Mutating a nanobody against a bacterial beta flower protein

A leucine in a loop, just beyond a run of prolines and isoleucines, marks this site on the target, a bacterial 4-fold beta flower domain-containing protein. Nothing here is measured: every structure and outcome is a computed prediction.

Target: MEPIFDRNGRTLGWLRDEVILDTNNRNRAFIRDESVYTYQGQYLGRFNKGFFRDRHGNSVAFIQGASGGPITPIPEIPPIPPIPPISPIPPIPQIPPIPPISSLGWSTLSWEQFLVP

Starting nanobody: EVQLVESGGGLVQPGGSLTLSCAASGFTLSDYISAWYRQAPGKKRELVAGIDANGRTIYMDSVKGRFTISRDNAKNSVYLQMNSLRAEDTAVYYCATEYLDYNGRRRYSAYDLWGQGTLVTVSS

Here is the predicted structure of the unmutated complex.
């Protein structure tokens, strides 16, 4: 699993394959074709080049090795990840909007705000 | 049809200045992120500076205060003004942009467009 970090390098959760897990080991979202969706199939934003981006193209979070966005901090050493649960079968998602042009800025959204449609 | 062409590289003494230019054709440069990268012999390519569609800029720490990225929308070009040059700035400099285009049933996809590079040598 890949740790997901906020703009300050703190651990927000994990990315396993195309499933987003929070720090309580709960499945929160899934990725399909560089778009991020809730398990109700609602669009949340983008995941591209290691950045999670809001609907305005600003970055909310990153994984190690991210490029094409703001300069990332040196992240914390993440906690040992828990044993992940069985991932639910994702629904057919909504048709995504035209993706926003990426920016070099950080979003004003918190990670929890990003995960709400 | 879409391309980026760098120019302005050359030999310069330490403490000197150079301006790199990157002209875009086939698309509107100001709609996207533009960035300068550099690669020194035996090293990985690294980001130097970037500018986005909203005019926000970023710089790697070692060039802050010495380098300035700018964009001229009328000339469809991005520039890197390099001042107080040091030997460690010696590298091939590449202009890059994140270009967004249609990719069939996924609607749109981003991909990187790169120039061929321009060599900057800082030596006495």
């Amino acid at each position: 699993m890949e740790p997901i970090f906020d703009r300050n390098g703190r651990t927000l959760g994990w990315l396993r394959d195309e499933v987003i897990l929070d720090t309580n080991n709960r499945n929160r979202a899934f990725i399909r074709d560089e778009s991020v969706y809730t398990y109700q199939g609602q669009y949340l934003g983008r995941f591209n080049k290691g950045f999670f981006r809001d609907r305005h193209g600003n970055s909310v979070a990153f994984i190690q090795g991210a490029s094409g966005g703001p300069i990332t901090p040196i992240p914390e050493i993440p906690p040992i990840p828990p044993i992940p649960p069985i991932s639910p079968i994702p629904p057919i998602p909504q048709i995504p909007p035209i993706p926003p042009i990426s920016s070099l800025g950080w979003s004003t959204l918190s990670w929890e705000q990003f995960l709400v449609p | 049809e879409v391309q980026l062409v760098e120019s302005g590289g050359g030999l310069v003494q330490p403490g000197g200045s150079l301006t790199l230019s990157c002209a875009a054709s086939g698309f509107t440069l100001s709609d996207y992120i533009s960035a300068w990268y550099r690669q020194a012999p035996g090293k990985k390519r690294e980001l130097v500076a970037g500018i986005d569609a909203n005019g926000r800029t970023i710089y790697m720490d070692s060039v802050k205060g010495r380098f300035t990225i700018s964009r001229d929308n009328a000339k469809n070009s991005v520039y890197l003004q390099m001042n107080s040059l040091r030997a460690e700035d010696t590298a091939v400099y590449y202009c890059a942009t994140e270009y967004l285009d249609y990719n069939g049933r996924r609607r749109y996809s981003a991909y990187d467009l790169w120039g061929q590079g321009t060599l900057v040598t800082v030596s006495s």

Numbering is sequential along each chain, not by an antibody scheme, and all mutations are in the binder. Initially, binder Ile33 in CDR1 and Asp52, Arg56 and Ile58 in CDR2 gather around target Leu104 and its neighbours. In CDR3, Tyr108 rests on target Pro99 and Asp112 forms a salt bridge with target Lys49. Each mutant is made from the baseline, the best design so far, and only an improvement replaces it.

Problem: After p.Ile58Gln, how well does the nanobody bind?

Solution: Probably less well. Ile58 lies against target Ile71 and Leu104, whereas the mutant cannot be placed reliably. A polar amide presumably suits these hydrophobic neighbours poorly.

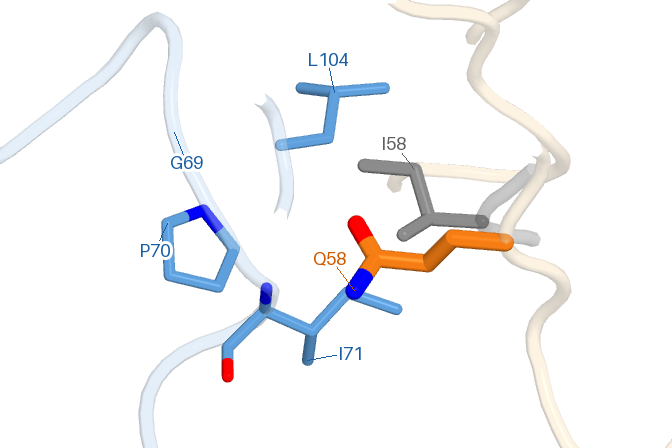
Mutation p.Ile58Gln, with the old side chain gray, the new one orange and target residues, including Ile71 and Leu104, blue. Throughout, dashed lines are the polar contacts of just the one model drawn; the text goes by what most predictions agree on, which may be fewer bonds.

Problem: What is the expected effect of p.Ile33Leu?

Solution: It is expected to diminish binding. Ile33 fits against target Ser102, Ser103 and Leu104; leucine leaves the binding mode uncertain. Both are hydrophobic and equally large, suggesting that shape matters.

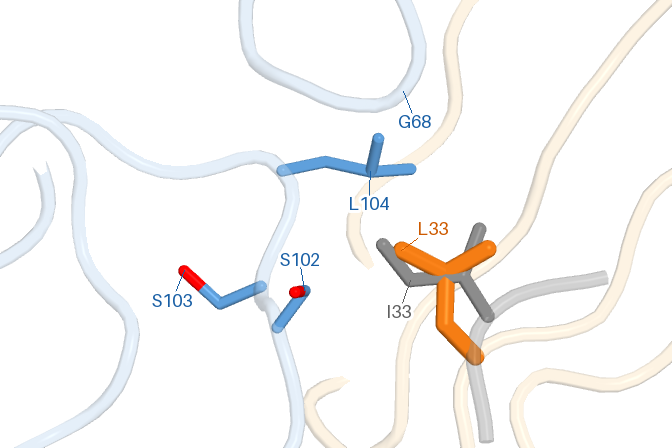
Mutation p.Ile33Leu beside target Ser102, Ser103 and Leu104.

Problem: After p.Asp52Phe, is binding more or less avid?

Solution: Far less avid, the prediction suggests. Asp52 touches target Ser103 and Leu104 and hydrogen-bonds to the latter's backbone. Phenylalanine's ring cannot make that bond, which may explain why no dependable complex emerges.

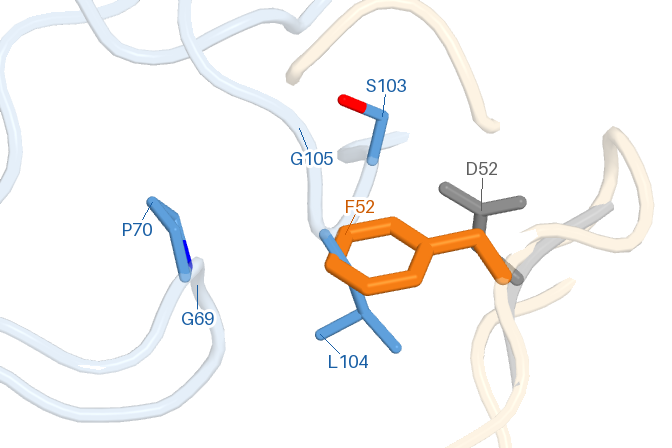
Mutation p.Asp52Phe overlaid on the baseline pose, with target Ser103, Leu104 and Gly105.

Problem: Where does p.Tyr108Met stand relative to the baseline?

Solution: About level in predicted binding, so tyrosine stays. Both side chains lean on target Pro99, which apparently accepts either nonpolar surface.

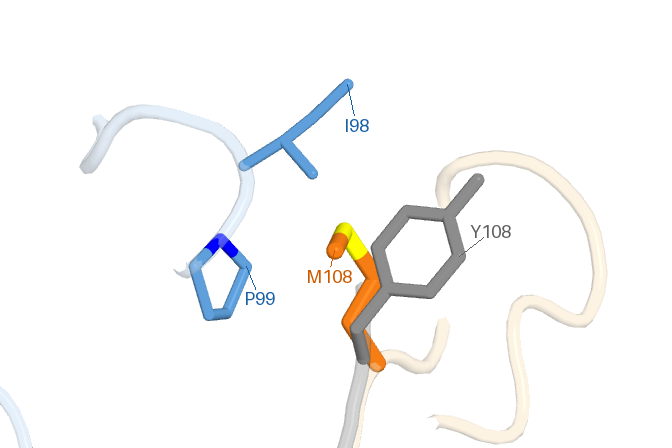
Mutation p.Tyr108Met near target Ile98 and Pro99.

Problem: Is p.Ile33Leu + p.Asp52Lys bad news for binding?

Solution: Yes, predicted binding suffers greatly. The original pair holds target Ser102 through Leu104, while the mutant has no convincing placement. Leucine is already unfavorable alone, and long, positive lysine probably adds to the damage by removing aspartate's hydrogen-bond acceptor.

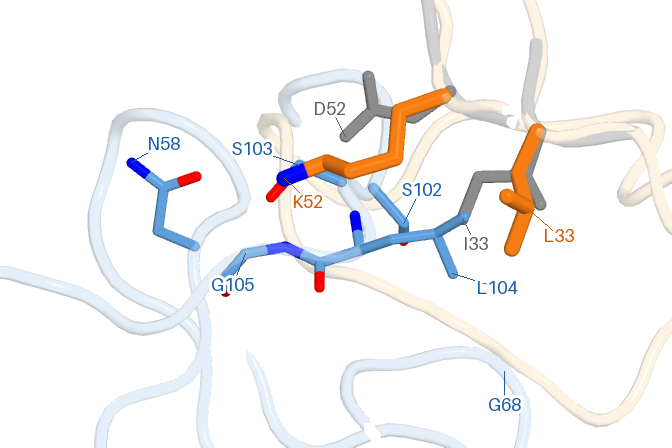
Mutations p.Ile33Leu + p.Asp52Lys overlaid on the baseline pose, with target Ser102 through Gly105.

Problem: How well does the nanobody bind after p.Ile33His?

Solution: Probably much less well. Isoleucine's fit against target Ser102 through Leu104 gives way to an uncertain pose. A flat, polar ring seems a poor substitute for a branched hydrocarbon.

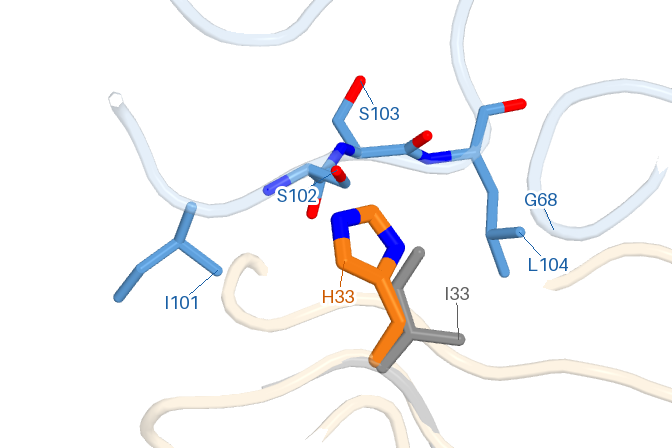
Mutation p.Ile33His overlaid on the baseline pose, with target Ile101 through Leu104.

Problem: What effect should p.Arg56Gly have?

Solution: Essentially none is expected, and arginine stays. Arg56 hydrogen-bonds to target Asn58 and Ser103 and covers Gly105; glycine only grazes target Leu104. The binder shifts, and its Tyr108 leaves target Pro99. The contacts do not explain why these losses cost so little.

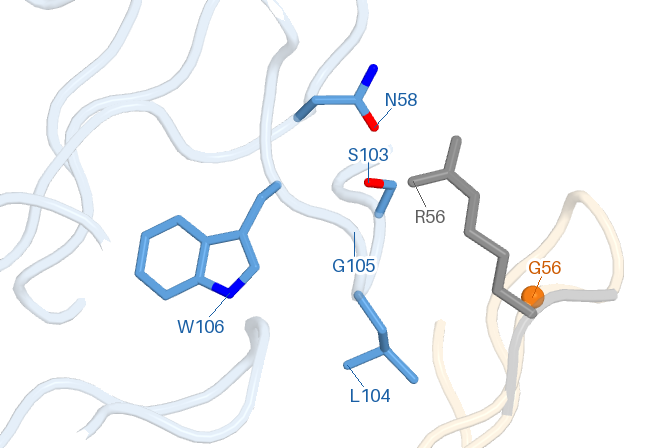
Mutation p.Arg56Gly with target Asn58 and Ser103 through Trp106.

Problem: Does p.Asp52Trp make binding more or less avid?

Solution: Much less avid, as modelled. Aspartate's bond to the backbone of target Leu104 is replaced by no trustworthy arrangement. The indole lacks an equivalent acceptor and may be too bulky.

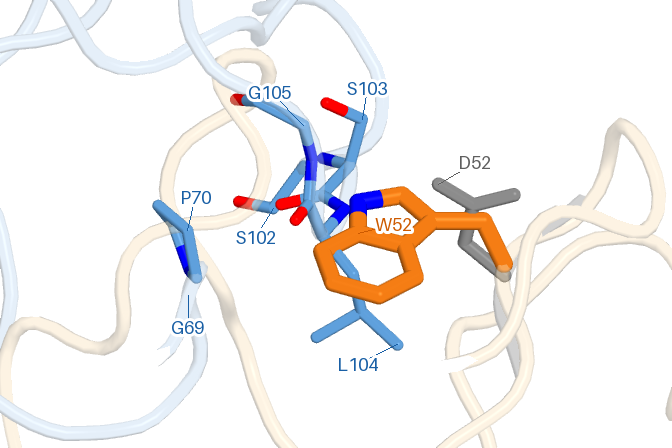
Mutation p.Asp52Trp overlaid on the baseline pose, with target Ser102 through Gly105.

Problem: Where does p.Leu100Tyr + p.Arg107Tyr stand against the baseline?

Solution: Ahead in predicted binding, and both CDR3 mutations are kept. Leu100 only brushes target Pro99, but Tyr100 presses against target Ile101 and hydrogen-bonds to Ser102, including its backbone. Tyr107 turns arginine's marginal contact with target Pro96 into real packing.

Elsewhere, binder Tyr102 gains contact with target Ile98 and a bond to the Pro99 backbone. Binder Ser109 bonds to target Glu34, while binder Tyr108 leaves target Pro99. Aromatic rings plausibly suit this proline-rich stretch, but neither mutation can be credited alone.

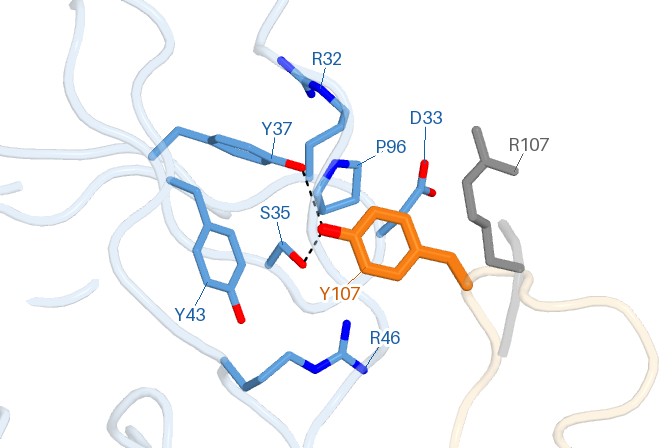
Mutation p.Arg107Tyr with target Asp33, Tyr37, Tyr43 and Pro96.

Problem: Is p.Arg105Asp bad news for binding?

Solution: No, predicted binding rises, and Asp105 joins the baseline. Neither side chain at this CDR3 position steadily touches the target. Binder Arg56 regains its bond to target Asn58, binder Tyr108 returns to target Pro99, and binder Tyr107 leaves target Pro96. The benefit may be indirect, through charge or loop shape.

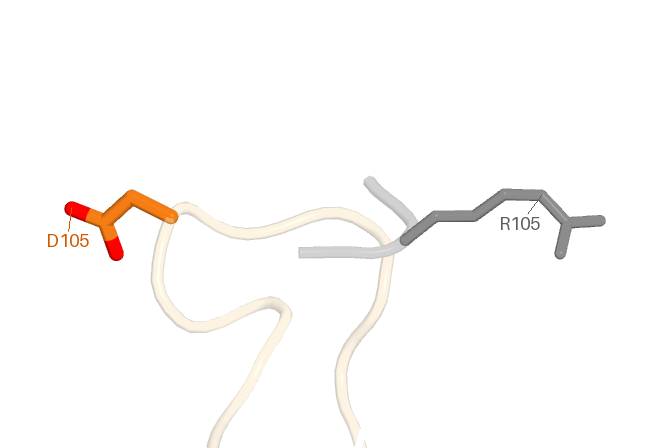
Mutation p.Arg105Asp, with the old binder overlaid on the new pose and no target residue close enough to draw.

Problem: After p.Asp31Tyr + p.Ser109Asn, how well does the nanobody bind?

Solution: Probably less well. CDR1 position 31 skims target Ile101 either way, while Asn109 loses serine's now faint contact with target Glu34. Binder Glu98 also loses its hydrogen bond to target Ser102. Either larger side chain might disturb the loops.

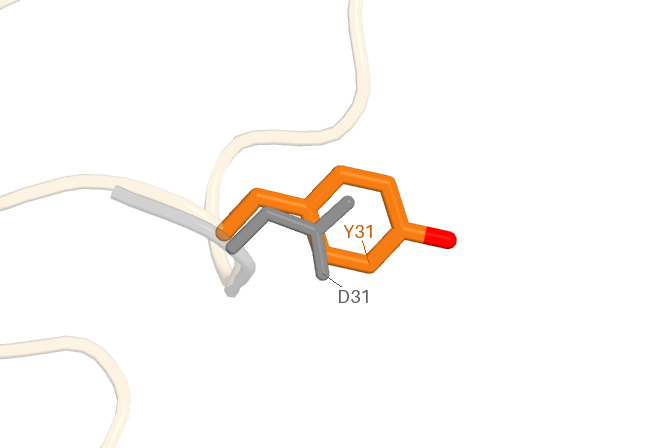
Mutation p.Asp31Tyr, with no target residue close enough to draw.

Problem: What is the expected effect of p.Ser109Gly?

Solution: It is expected to enhance binding, and Gly109 is carried forward. Serine's slight touch on target Glu34 disappears, and binder Tyr107 takes over from Tyr108 on target Pro99. Glycine makes no steady contact, so its flexibility may help CDR3 settle.

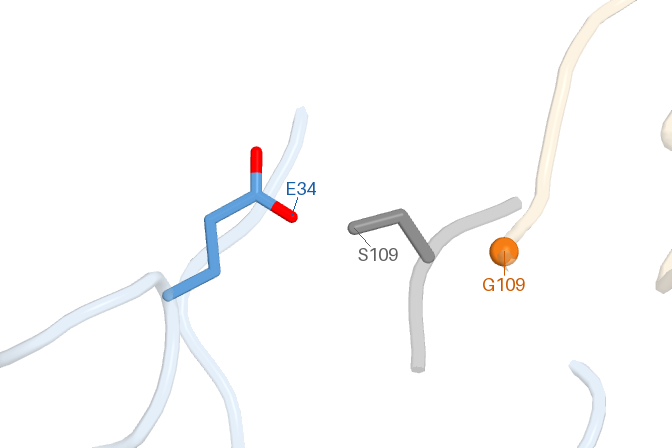
Mutation p.Ser109Gly near target Glu34.

Problem: After p.Tyr32Trp, is binding more or less avid?

Solution: Far less avid, by prediction. Both rings at this CDR1 position meet target Ile101, but binder Glu98 loses its bond to target Ser102 and binder Tyr100 its packing against target Pro100. The larger ring may displace CDR3.

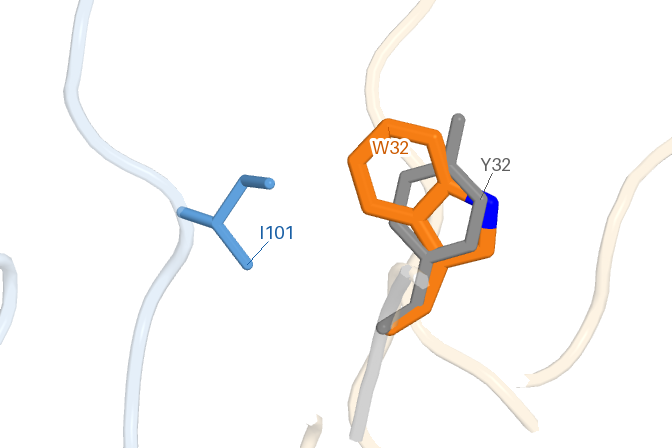
Mutation p.Tyr32Trp beside target Ile101.

Problem: Where does p.Asp52Ile stand relative to the baseline?

Solution: Far behind in computed binding, with no reliable placement. Isoleucine is nearer aspartate's size than the aromatics are, yet its side chain cannot bond to the backbone of target Leu104. This points to lost polar chemistry, beyond bulk alone.

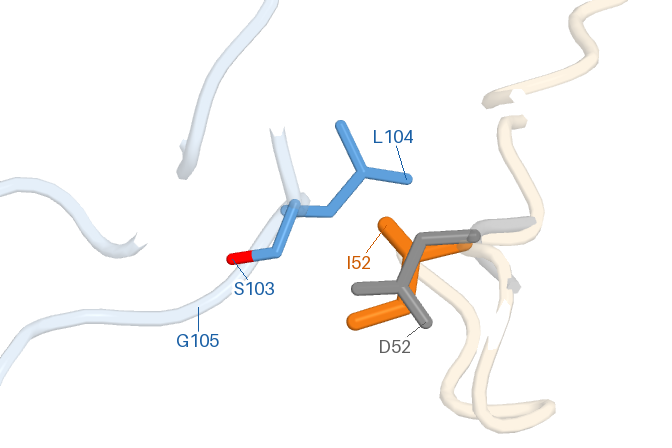
Mutation p.Asp52Ile overlaid on the baseline pose, with target Ser103, Leu104 and Gly105.

Problem: Is p.Ile33Leu bad news for the current baseline?

Solution: Yes, predicted binding suffers again. This time leucine retains isoleucine's partners, target Ser102, Ser103 and Leu104, so the contacts offer no explanation. Branching close to the backbone may simply fit better.

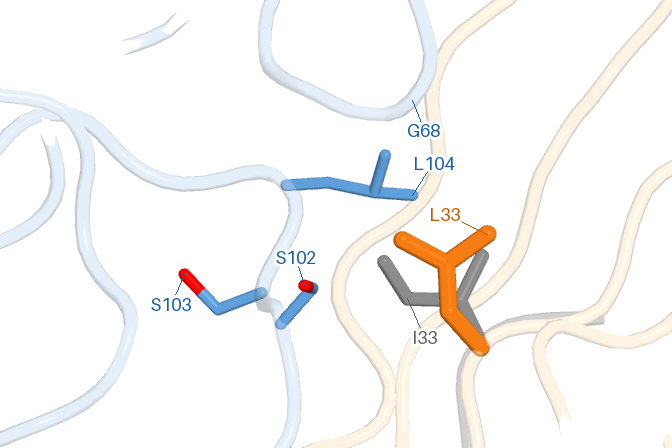
Mutation p.Ile33Leu with target Gly68 and Ser102 through Leu104.

Problem: How well does the nanobody bind after p.Tyr107Phe?

Solution: Probably about as well, so tyrosine remains. Tyr107 covers target Ile98 and Pro99, phenylalanine only Pro99. Binder Tyr102 gains contact with target Ile101, while binder Tyr100 loses its bond to the backbone of target Pro100. The hydroxyl at position 107 seems dispensable.

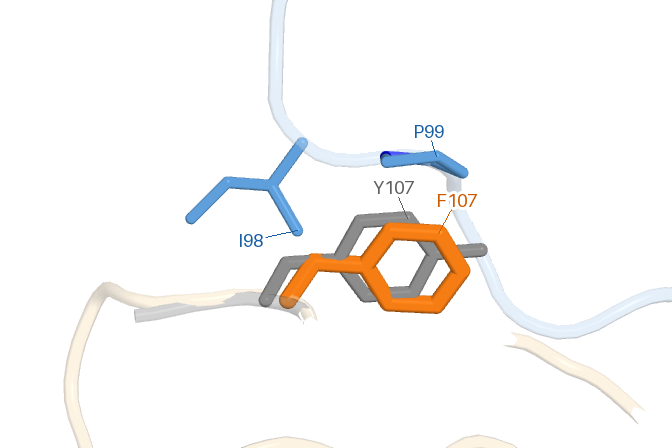
Mutation p.Tyr107Phe beside target Ile98 and Pro99.

Problem: What effect should p.Arg56Leu + p.Tyr107Asn have?

Solution: Weaker binding is expected. Leu56 trades arginine's hydrogen bonds for packing against target Leu104. Asn107 gives up target Ile98 and Pro99 and scarcely reaches target Asp33, while binder Tyr100 stops packing against target Pro100. Since glycine at 56 and phenylalanine at 107 are tolerated, the missing ring is a plausible cause, though not an isolated one.

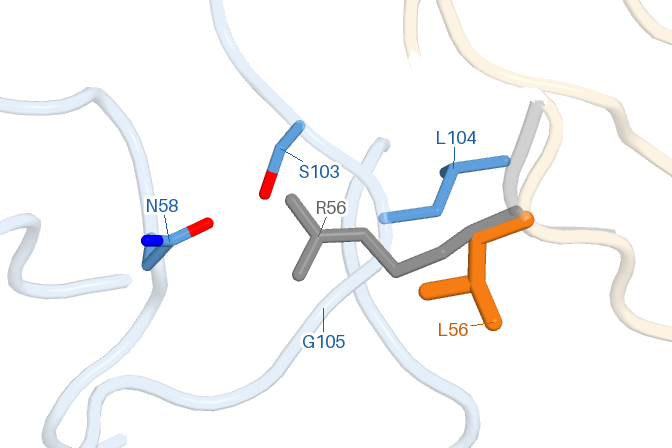
Mutation p.Arg56Leu with target Asn58 and Ser103 through Gly105.

Problem: Does p.Arg56Glu + p.Glu98Asp make binding more or less avid?

Solution: Far less avid, as computed. Glu56 loses arginine's hydrogen bonds and merely brushes target Leu104 and Gly105. In CDR3, Asp98 keeps the bond to target Ser102 but loses glutamate's salt bridge to target Lys49. The pose moves, separating binder Tyr32 from target Ile101 and binder Tyr100 from target Pro100. Charge reversal, shorter reach or both may be responsible.

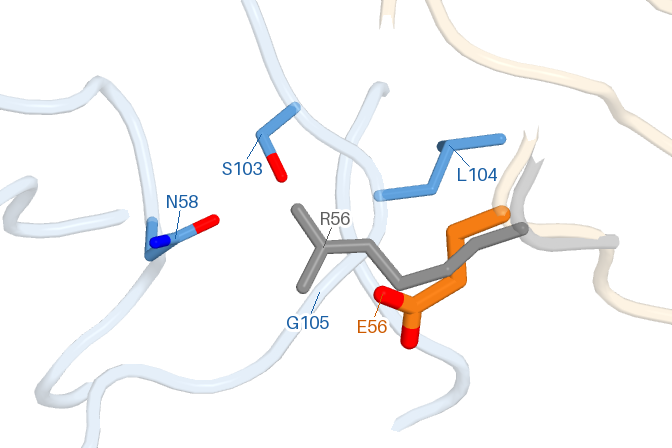
Mutation p.Arg56Glu with target Asn58 and Ser103 through Gly105.

The best design carries p.Leu100Tyr + p.Arg105Asp + p.Arg107Tyr + p.Ser109Gly. It is predicted to bind far better than the starting nanobody, with a confidently modelled interface.

Final nanobody: EVQLVESGGGLVQPGGSLTLSCAASGFTLSDYISAWYRQAPGKKRELVAGIDANGRTIYMDSVKGRFTISRDNAKNSVYLQMNSLRAEDTAVYYCATEYYDYNGDRYYGAYDLWGQGTLVTVSS

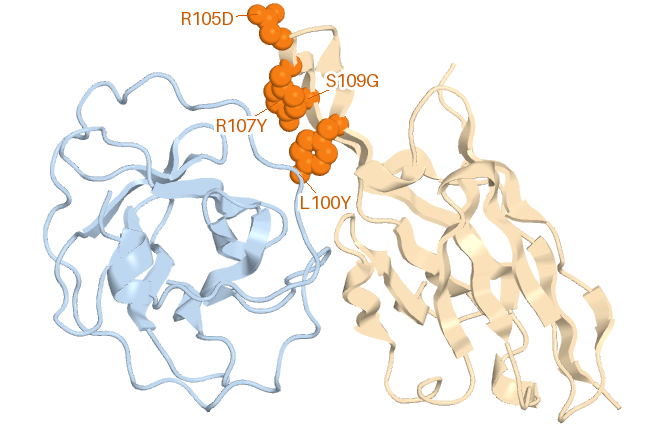
The whole final complex, with the target pale blue, the binder pale orange and side chains that differ from the start as orange spheres.

Around target Leu104, the predictions favor a binder with isoleucine at 33, hydrophobic Ile58, and Asp52 bonding to the target backbone. Along target Ile98 through Ser102, they favor binder tyrosines at 32, 100 and 102 and an aromatic ring at 107. Binder Glu98 and Asp112 pair with target Lys49, although neither is tested alone, nor are binder Tyr100 and Tyr102. Binder Asp105 and Gly109 help without steady contact, while positions 56 and 108 each tolerate a substitution in the starting design.

On the binder, the predictions argue against aromatic, hydrophobic or positive replacements for Asp52, leucine or histidine at 33, glutamine at 58 and tryptophan at 32. More tentatively, they discourage shortening Glu98 or removing the ring at 107.